A glutamate sits on a strand of the target, a flowering-plant glucose-6-phosphate 1-epimerase, holding a negative charge among aromatic and aliphatic neighbors. The starting nanobody reaches it with two loops at once. Every structure here is computed, and every outcome is a predicted shift in binding rather than a measurement.

Target sequence: MTYRFEFRLRVALGPKGDLFLTSRIRNTNTDGKPFSFTFAYHTYFSVSDISEVRIEGLETMDYFDNLKGKERFTEQGDALVFESEIDKVYLDTPPKIAIIDHEKKRTFVLRKDGLPDAVVWNPWERRSKTILDFGDEEYKHMLCVEPAAVEKPITLKPGEEWKGRLELSAVPSSYYSGQLDPDKVLHG

Starting nanobody: QVQLVESGGGMVQPGGSLRLSCAASIWQFRTLSMSWVRRAPGKGPEWVSTINEYIDTTNYADSVKGRFTISRDNAKNTLYLQMNSLKPEDTALYYCAALGIVDVPEHWGQGTQVTVSS

Here is the predicted structure of the unmutated complex.
Amino acid sequence: MTYRFEFRLRVALGPKGDLFLTSRIRNTNTDGKPFSFTFAYHTYFSVSDISEVRIEGLETMDYFDNLKGKERFTEQGDALVFESEIDKVYLDTPPKIAIIDHEKKRTFVLRKDGLPDAVVWNPWERRSKTILDFGDEEYKHMLCVEPAAVEKPITLKPGEEWKGRLELSAVPSSYYSGQLDPDKVLHG
Amino acid sequence: QVQLVESGGGMVQPGGSLRLSCAASIWQFRTLSMSWVRRAPGKGPEWVSTINEYIDTTNYADSVKGRFTISRDNAKNTLYLQMNSLKPEDTALYYCAALGIVDVPEHWGQGTQVTVSS
Repeated sequence: MTYRFEFRLRVALGPKGDLFLTSRIRNTNTDGKPFSFTFAYHTYFSVSDISEVRIEGLETMDYFDNLKGKERFTEQGDALVFESEIDKVYLDTPPKIAIIDHEKKRTFVLRKDGLPDAVVWNPWERRSKTILDFGDEEYKHMLCVEPAAVEKPITLKPGEEWKGRLELSAVPSSYYSGQLDPDKVLHG
Repeated sequence: QVQLVESGGGMVQPGGSLRLSCAASIWQFRTLSMSWVRRAPGKGPEWVSTINEYIDTTNYADSVKGRFTISRDNAKNTLYLQMNSLKPEDTALYYCAALGIVDVPEHWGQGTQVTVSS
């Protein structure tokens, strides 16, 4: 039995430099079986110093912790901060997640649809030394926050289509009143 | 450039056990779904087991459920297949595969032979 599908990826840049990704997968097999898959955008962010970065929008979400036997936990903090290796799969997250880079006074805003999960990963010092073609100090300047559908695989019957969307924005962060308010970025 | 190298095959009597390994030269091993596929003499490829990306959810063909266990170690870029209670029907060349979009195999190893006979 030959499987047939279409994959379409639309990449668009907005007038303010926002990045829009739309992925569509359709089962085009007219006499075939359903098929299932997982999906993730492997989104890597360049950060100034990982130890000065916070992630907001994951409060109270459940996650699997790949460093703790893939057990399920609930996020207890009002933000995620980085002090060691993190490899967590957050489940059924809100569609908007903010990555706050305090040193650069810059916030990345991630908006997702069709991608209920979010993977958060930084290998830290020890793991970095085991990764081929990765500098031992590069972990300090990178962070993965990866919109995903991995807890529950996507299943498509013939003729069905899945759509995943990701919008990435970079906005200034500030404590002054007016246009640069981190709370406004999260709630606007 | 992706390289997958299987090992651990051999000859074993019915009821015996083997553990297969697949060493991967892939920078982002944790991001990949991986499968074991086997090819018996005179037959086409048969899916054996899959371990999904990130959370390591596992699935098995009915013919191996309860006897085979797929696992991986992301720190060592290594995929494993523990095969217990082996039967003559399990005789095959076993391949590991890295899966791409919609779980289509994109990269294959050379295979490791498993022979189950008296």

Numbering runs sequentially along each chain, not by an antibody scheme. That glutamate is target Glu146, met by binder Arg30 from the CDR1 loop and Tyr54 from CDR2, while CDR3 lies against a patch rich in phenylalanines. Each trial alters the working design, the best variant so far.

## Trial 1: Position 54

Mutating tyrosine 54 to leucine in CDR2 puts the variant far behind in the prediction. The tyrosine rests against target Val119 and Glu146, hydrogen-bonds to that glutamate and makes a backbone hydrogen bond with target Asn66. With leucine, no reliable binding pose emerges, perhaps because it offers neither the ring nor the hydroxyl.

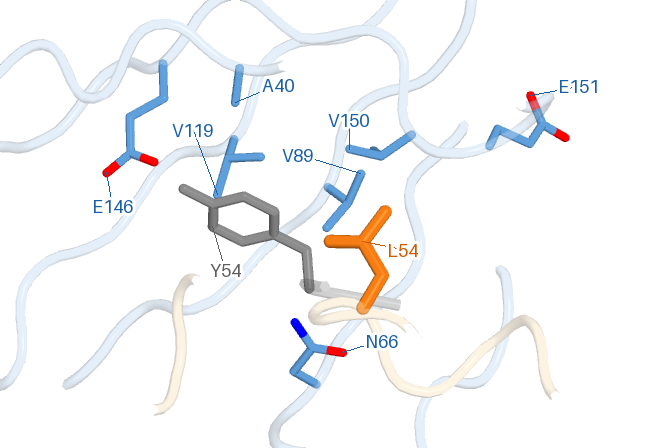
Tyrosine 54 (gray) to leucine (orange), overlaid on the earlier pose, with target residues including Asn66, Val119 and Glu146 in blue. Here and below, any dashes link polar atoms that lie close in one sampled model; a bond that most other predictions lack is treated as absent in the text.

## Trial 2: Positions 30, 31 and 103

Arginine 30 to phenylalanine and threonine 31 to phenylalanine in CDR1 join aspartate 103 to threonine in CDR3. The trio comes out far behind. Arg30 had formed a salt bridge with target Glu146, Thr31 had leaned on target His42, and Asp103 had only grazed the surface. The variant cannot be placed confidently. Lost charge and added bulk are plausible causes, but they cannot be separated here.

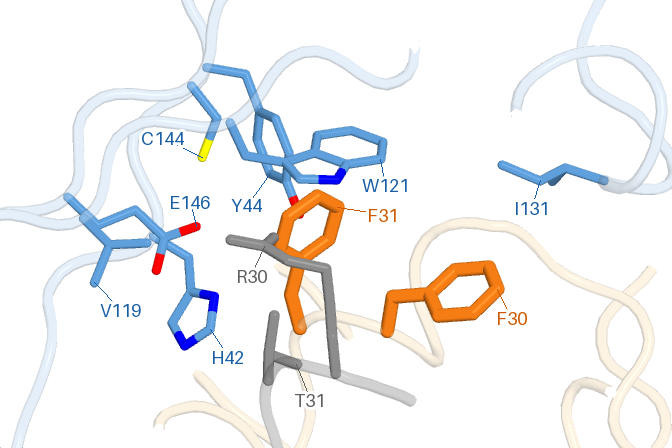
Arginine 30 and threonine 31 each to phenylalanine, near target His42, Trp121 and Glu146.

## Trial 3: Positions 54, 56 and 104

Together, tyrosine 54 to proline, aspartate 56 to glutamate and valine 104 to isoleucine fall far behind, with no dependable pose. Two mutations are conservative: position 56 stays acidic, as suits target Lys70, and position 104, which brushes target Phe5, stays hydrophobic. Proline, which removes the aromatic ring and restricts the CDR2 backbone, is the likeliest suspect, though it is not tested alone.

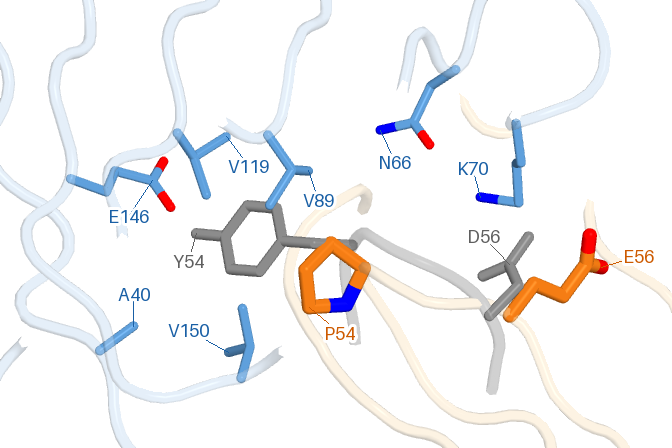
Tyrosine 54 to proline and aspartate 56 to glutamate, with target Asn66, Lys70 and Glu146.

## Trial 4: Position 101

In CDR3, isoleucine 101 to phenylalanine comes out far behind in the prediction. Isoleucine sits against target Phe7, whereas the variant has no convincing placement. Aromatic rings often pair well, but this spot may lack room for another.

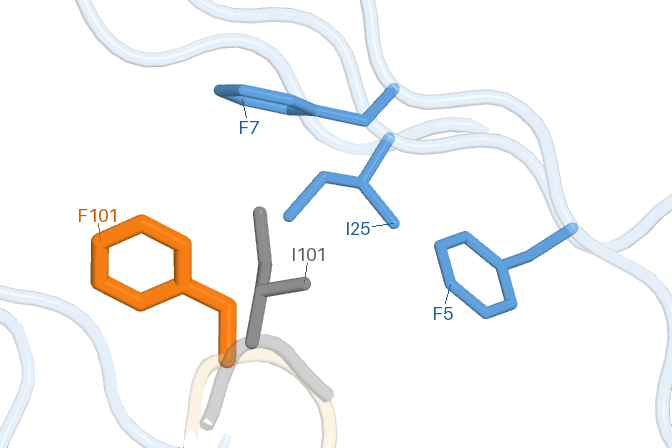
Isoleucine 101 to phenylalanine, overlaid on the earlier pose beside target Phe5, Phe7 and Ile25.

## Trial 5: Position 102

Next door, valine 102 to phenylalanine lands far behind. Valine nestles among target Phe5, Ile25, Phe35 and Phe37, all on strands. The variant's pose is uncertain, which suggests that this hydrophobic hollow fits a small branched side chain and cannot easily widen.

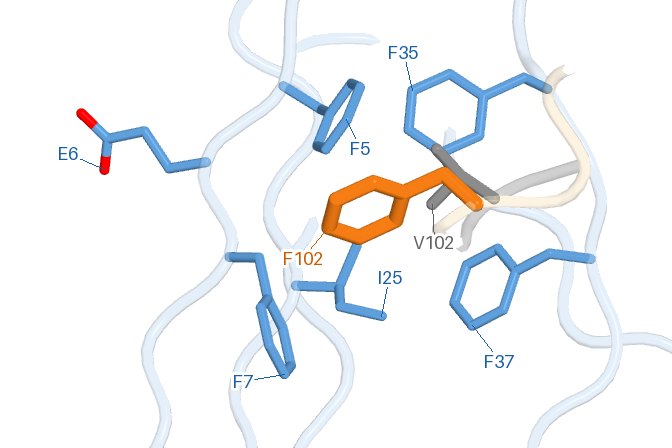
Valine 102 to phenylalanine, overlaid on the earlier pose among target Phe5, Ile25, Phe35 and Phe37.

## Trial 6: Positions 54, 56 and 102

This trial combines tyrosine 54 to histidine, aspartate 56 to glutamine and valine 102 to tryptophan. The prediction puts it far behind, without a trustworthy complex. Histidine has less reach toward target Glu146, glutamine cannot form the salt bridge with target Lys70, and tryptophan is much bulkier than valine. Any of these could contribute.

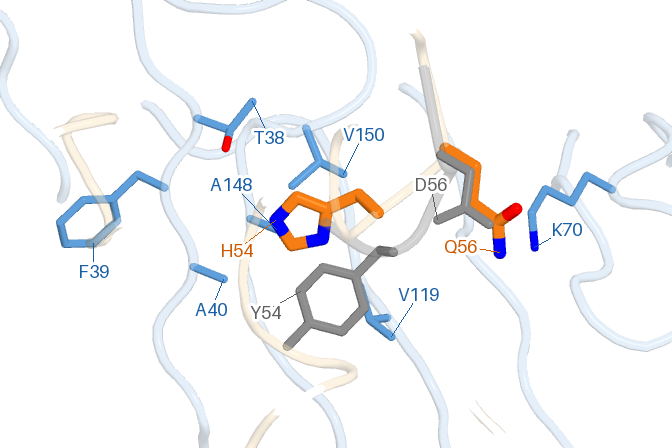
Tyrosine 54 to histidine and aspartate 56 to glutamine, overlaid on the earlier pose near target Lys70, Val119 and Val150.

## Trial 7: Position 101

With isoleucine 101 to proline, the nanobody comes out far behind and finds no clear pose. Proline may miss the contact with target Phe7 or bend CDR3 out of shape. Taken with the phenylalanine result, this implies that shape matters here as well as hydrophobicity.

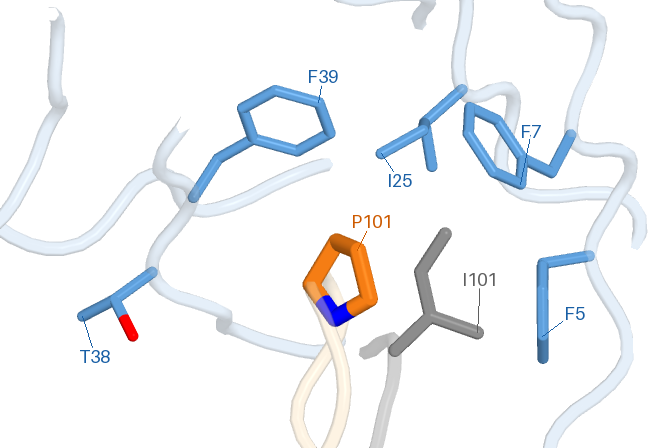
Isoleucine 101 to proline, near target Phe5, Phe7 and Ile25.

## Trial 8: Position 103

Aspartate 103 to serine, in CDR3, comes out ahead in the prediction and enters the working design. Aspartate skims target Ser36, Phe37 and Thr38. Serine does the same and also brushes target Tyr3, while binder Tyr54 gains contact with target Val150. Removing a charge beside a hydrophobic patch may lower the cost of shedding water.

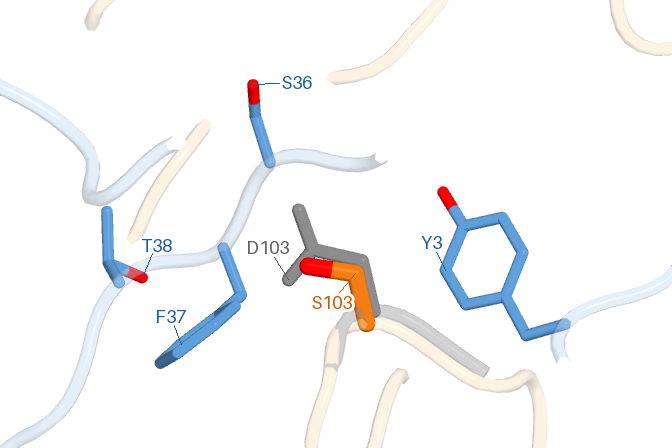
Aspartate 103 to serine, with target Tyr3, Ser36, Phe37 and Thr38.

## Trial 9: Position 28

Changing glutamine 28 to serine in CDR1 leaves the variant far behind, with no reliable placement. The glutamine hydrogen-bonds to target Tyr44 in the starting model, but in the working design it only grazes target Tyr44 and Trp121. Such light contacts do not explain so large a drop.

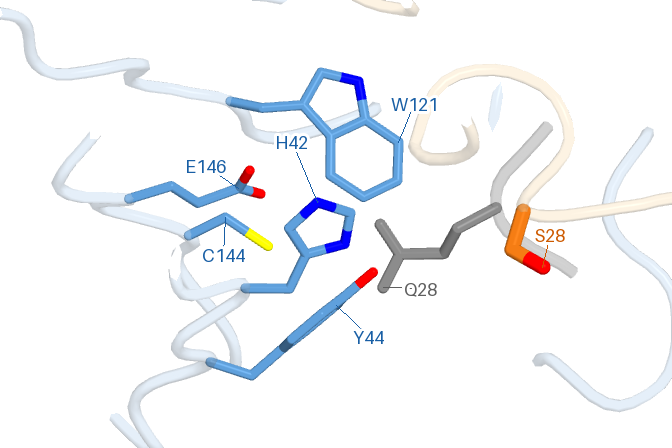
Glutamine 28 to serine, near target His42, Tyr44 and Trp121.

## Trial 10: Positions 28, 55 and 102

Each CDR takes one mutation: glutamine 28 to threonine, isoleucine 55 to threonine and valine 102 to phenylalanine. The combination comes out far behind, its pose unresolved. Ile55 had rested on target Phe64, Val89, Val150 and Glu151, a mostly hydrophobic surface that the smaller, polar threonine may cover poorly. Phe102 was already a large setback alone, so little can be concluded about the other two.

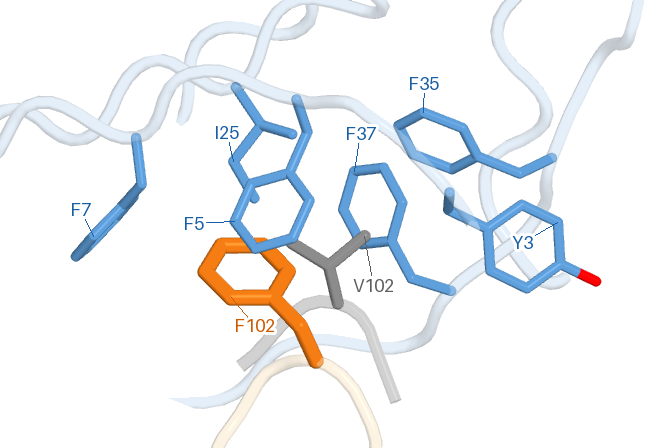
Valine 102 to phenylalanine, among target Tyr3, Phe5, Ile25, Phe35 and Phe37.

## Trial 11: Positions 33, 56 and 103

Serine 33 to alanine, aspartate 56 to glutamate and serine 103 to asparagine also span the three CDRs. The prediction places this variant ahead, and all three mutations carry forward.

Ala33 gives up serine's faint contact with target Thr38, and Glu56 keeps the packing and salt bridge with target Lys70. Asn103 settles against target Phe37, which serine had only skimmed. Elsewhere, binder Glu53 loses its packing against target Val150. The closer fit at 103 may help, but the gain belongs to the set.

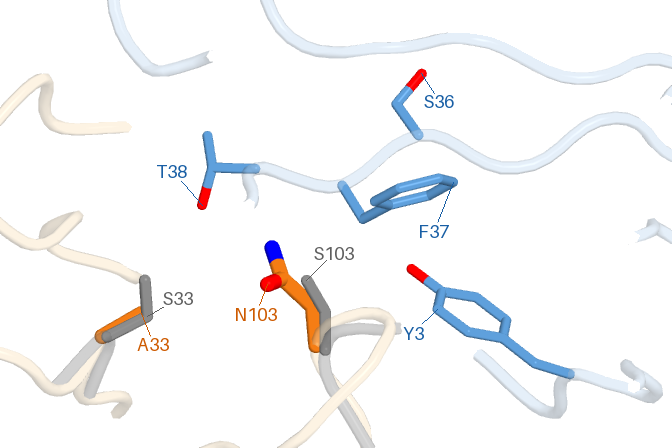
Serine 103 to asparagine and serine 33 to alanine, with target Tyr3, Ser36, Phe37 and Thr38.

## Trial 12: Position 30

On its own, arginine 30 to valine falls far behind in the prediction. Arginine lies against target Trp121 and pairs its positive charge with target Glu146. The valine variant has no dependable pose, probably because a short, neutral side chain can do neither job.

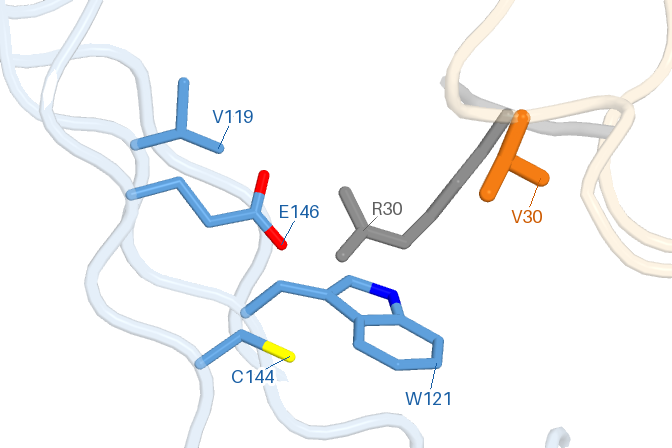
Arginine 30 to valine, overlaid on the earlier pose beside target Trp121 and Glu146.

## Trial 13: Position 104

The CDR3 mutation valine 104 to tryptophan comes out behind. Valine by now sits firmly against target Phe5, while tryptophan makes only glancing contact with target Thr2, Tyr3 and Phe5. Binder Ile55 also loses its packing against target Glu151. The larger ring seems to trade one snug contact for several loose ones.

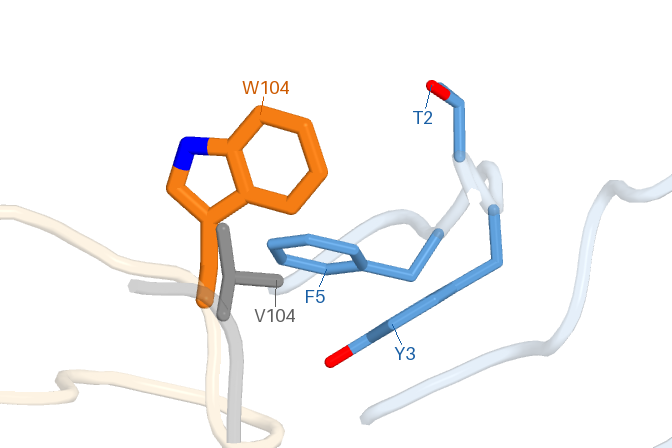
Valine 104 to tryptophan, with target Thr2, Tyr3 and Phe5.

## Trial 14: Positions 27, 56 and 102

A variant carrying tryptophan 27 to tyrosine, glutamate 56 to isoleucine and valine 102 to tryptophan ends up far behind and cannot be positioned reliably. It shrinks the CDR1 ring that lay on target Ile131 and Phe134, removes the charge paired with target Lys70, and may overfill the hollow that held Val102. Their separate effects are unknown.

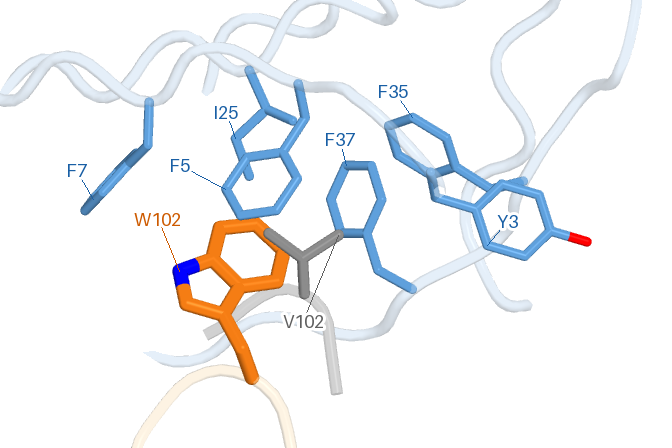
Valine 102 to tryptophan, among target Tyr3, Phe5, Ile25, Phe35 and Phe37.

## Trial 15: Position 54

Tyrosine 54 to arginine comes out far behind in the prediction, with no settled pose. Arginine could in principle pair with target Glu146, but the tyrosine both hydrogen-bonds to that residue and fits against target Ala40, Val119 and Val150. These nonpolar surroundings appear to suit a neutral ring with a polar tip, especially as binder Arg30 already supplies a positive charge.

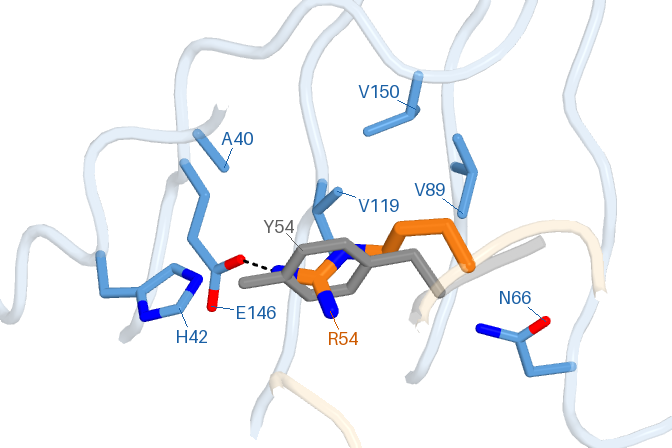
Tyrosine 54 to arginine, overlaid on the earlier pose near target Ala40, Val119, Glu146 and Val150.

## Trial 16: Position 52

In CDR2, asparagine 52 to serine moves ahead in the prediction and is kept. Asparagine lightly touches target Thr38, and serine has no consistent contact with the target. The contacts do not account for the gain.

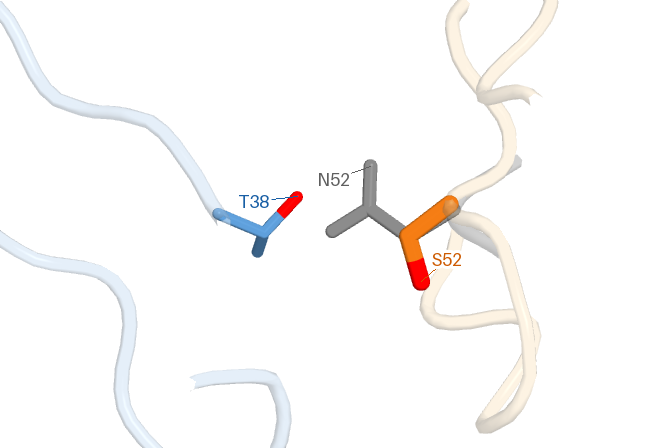
Asparagine 52 to serine, beside target Thr38.

## What this target wants

The best design of the series comes from trial 16 and stands far ahead of the start in predicted binding. It carries serine 33 to alanine, asparagine 52 to serine, aspartate 56 to glutamate and aspartate 103 to asparagine.

Final nanobody: QVQLVESGGGMVQPGGSLRLSCAASIWQFRTLAMSWVRRAPGKGPEWVSTISEYIETTNYADSVKGRFTISRDNAKNTLYLQMNSLKPEDTALYYCAALGIVNVPEHWGQGTQVTVSS

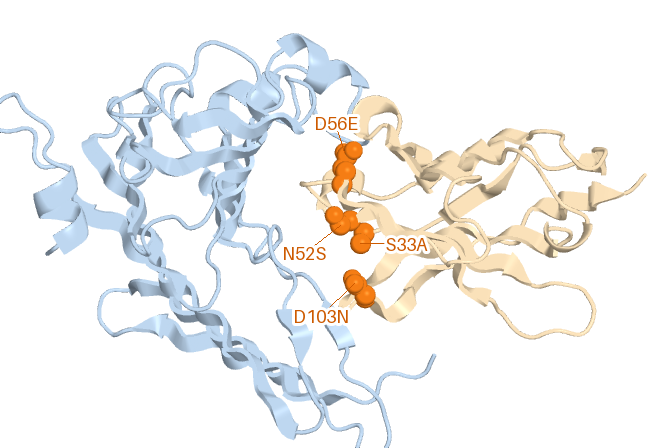
The whole final complex, with the target pale blue, the binder pale orange and side chains that differ from the start as orange spheres.

The predictions favor two binder partners for target Glu146: arginine at 30, which also lies against target Trp121, and tyrosine at 54, whose ring fits between nonpolar residues. On the target's phenylalanine patch, they favor the branched aliphatic side chains of binder Ile101, Val102 and Val104, with a small, neutral polar residue at 103. They also prefer glutamine at 28 and serine at 52, for reasons the contacts leave unclear.

The leading designs all keep binder Trp27, Thr31, a hydrophobic Ile55 and an acid at 56 facing target Lys70, though these positions change only in combinations. The mutations to avoid, by these predictions, are those that replace Arg30 or Tyr54, shorten Gln28, put proline at 101, or bring aromatic bulk to 101, 102 or 104.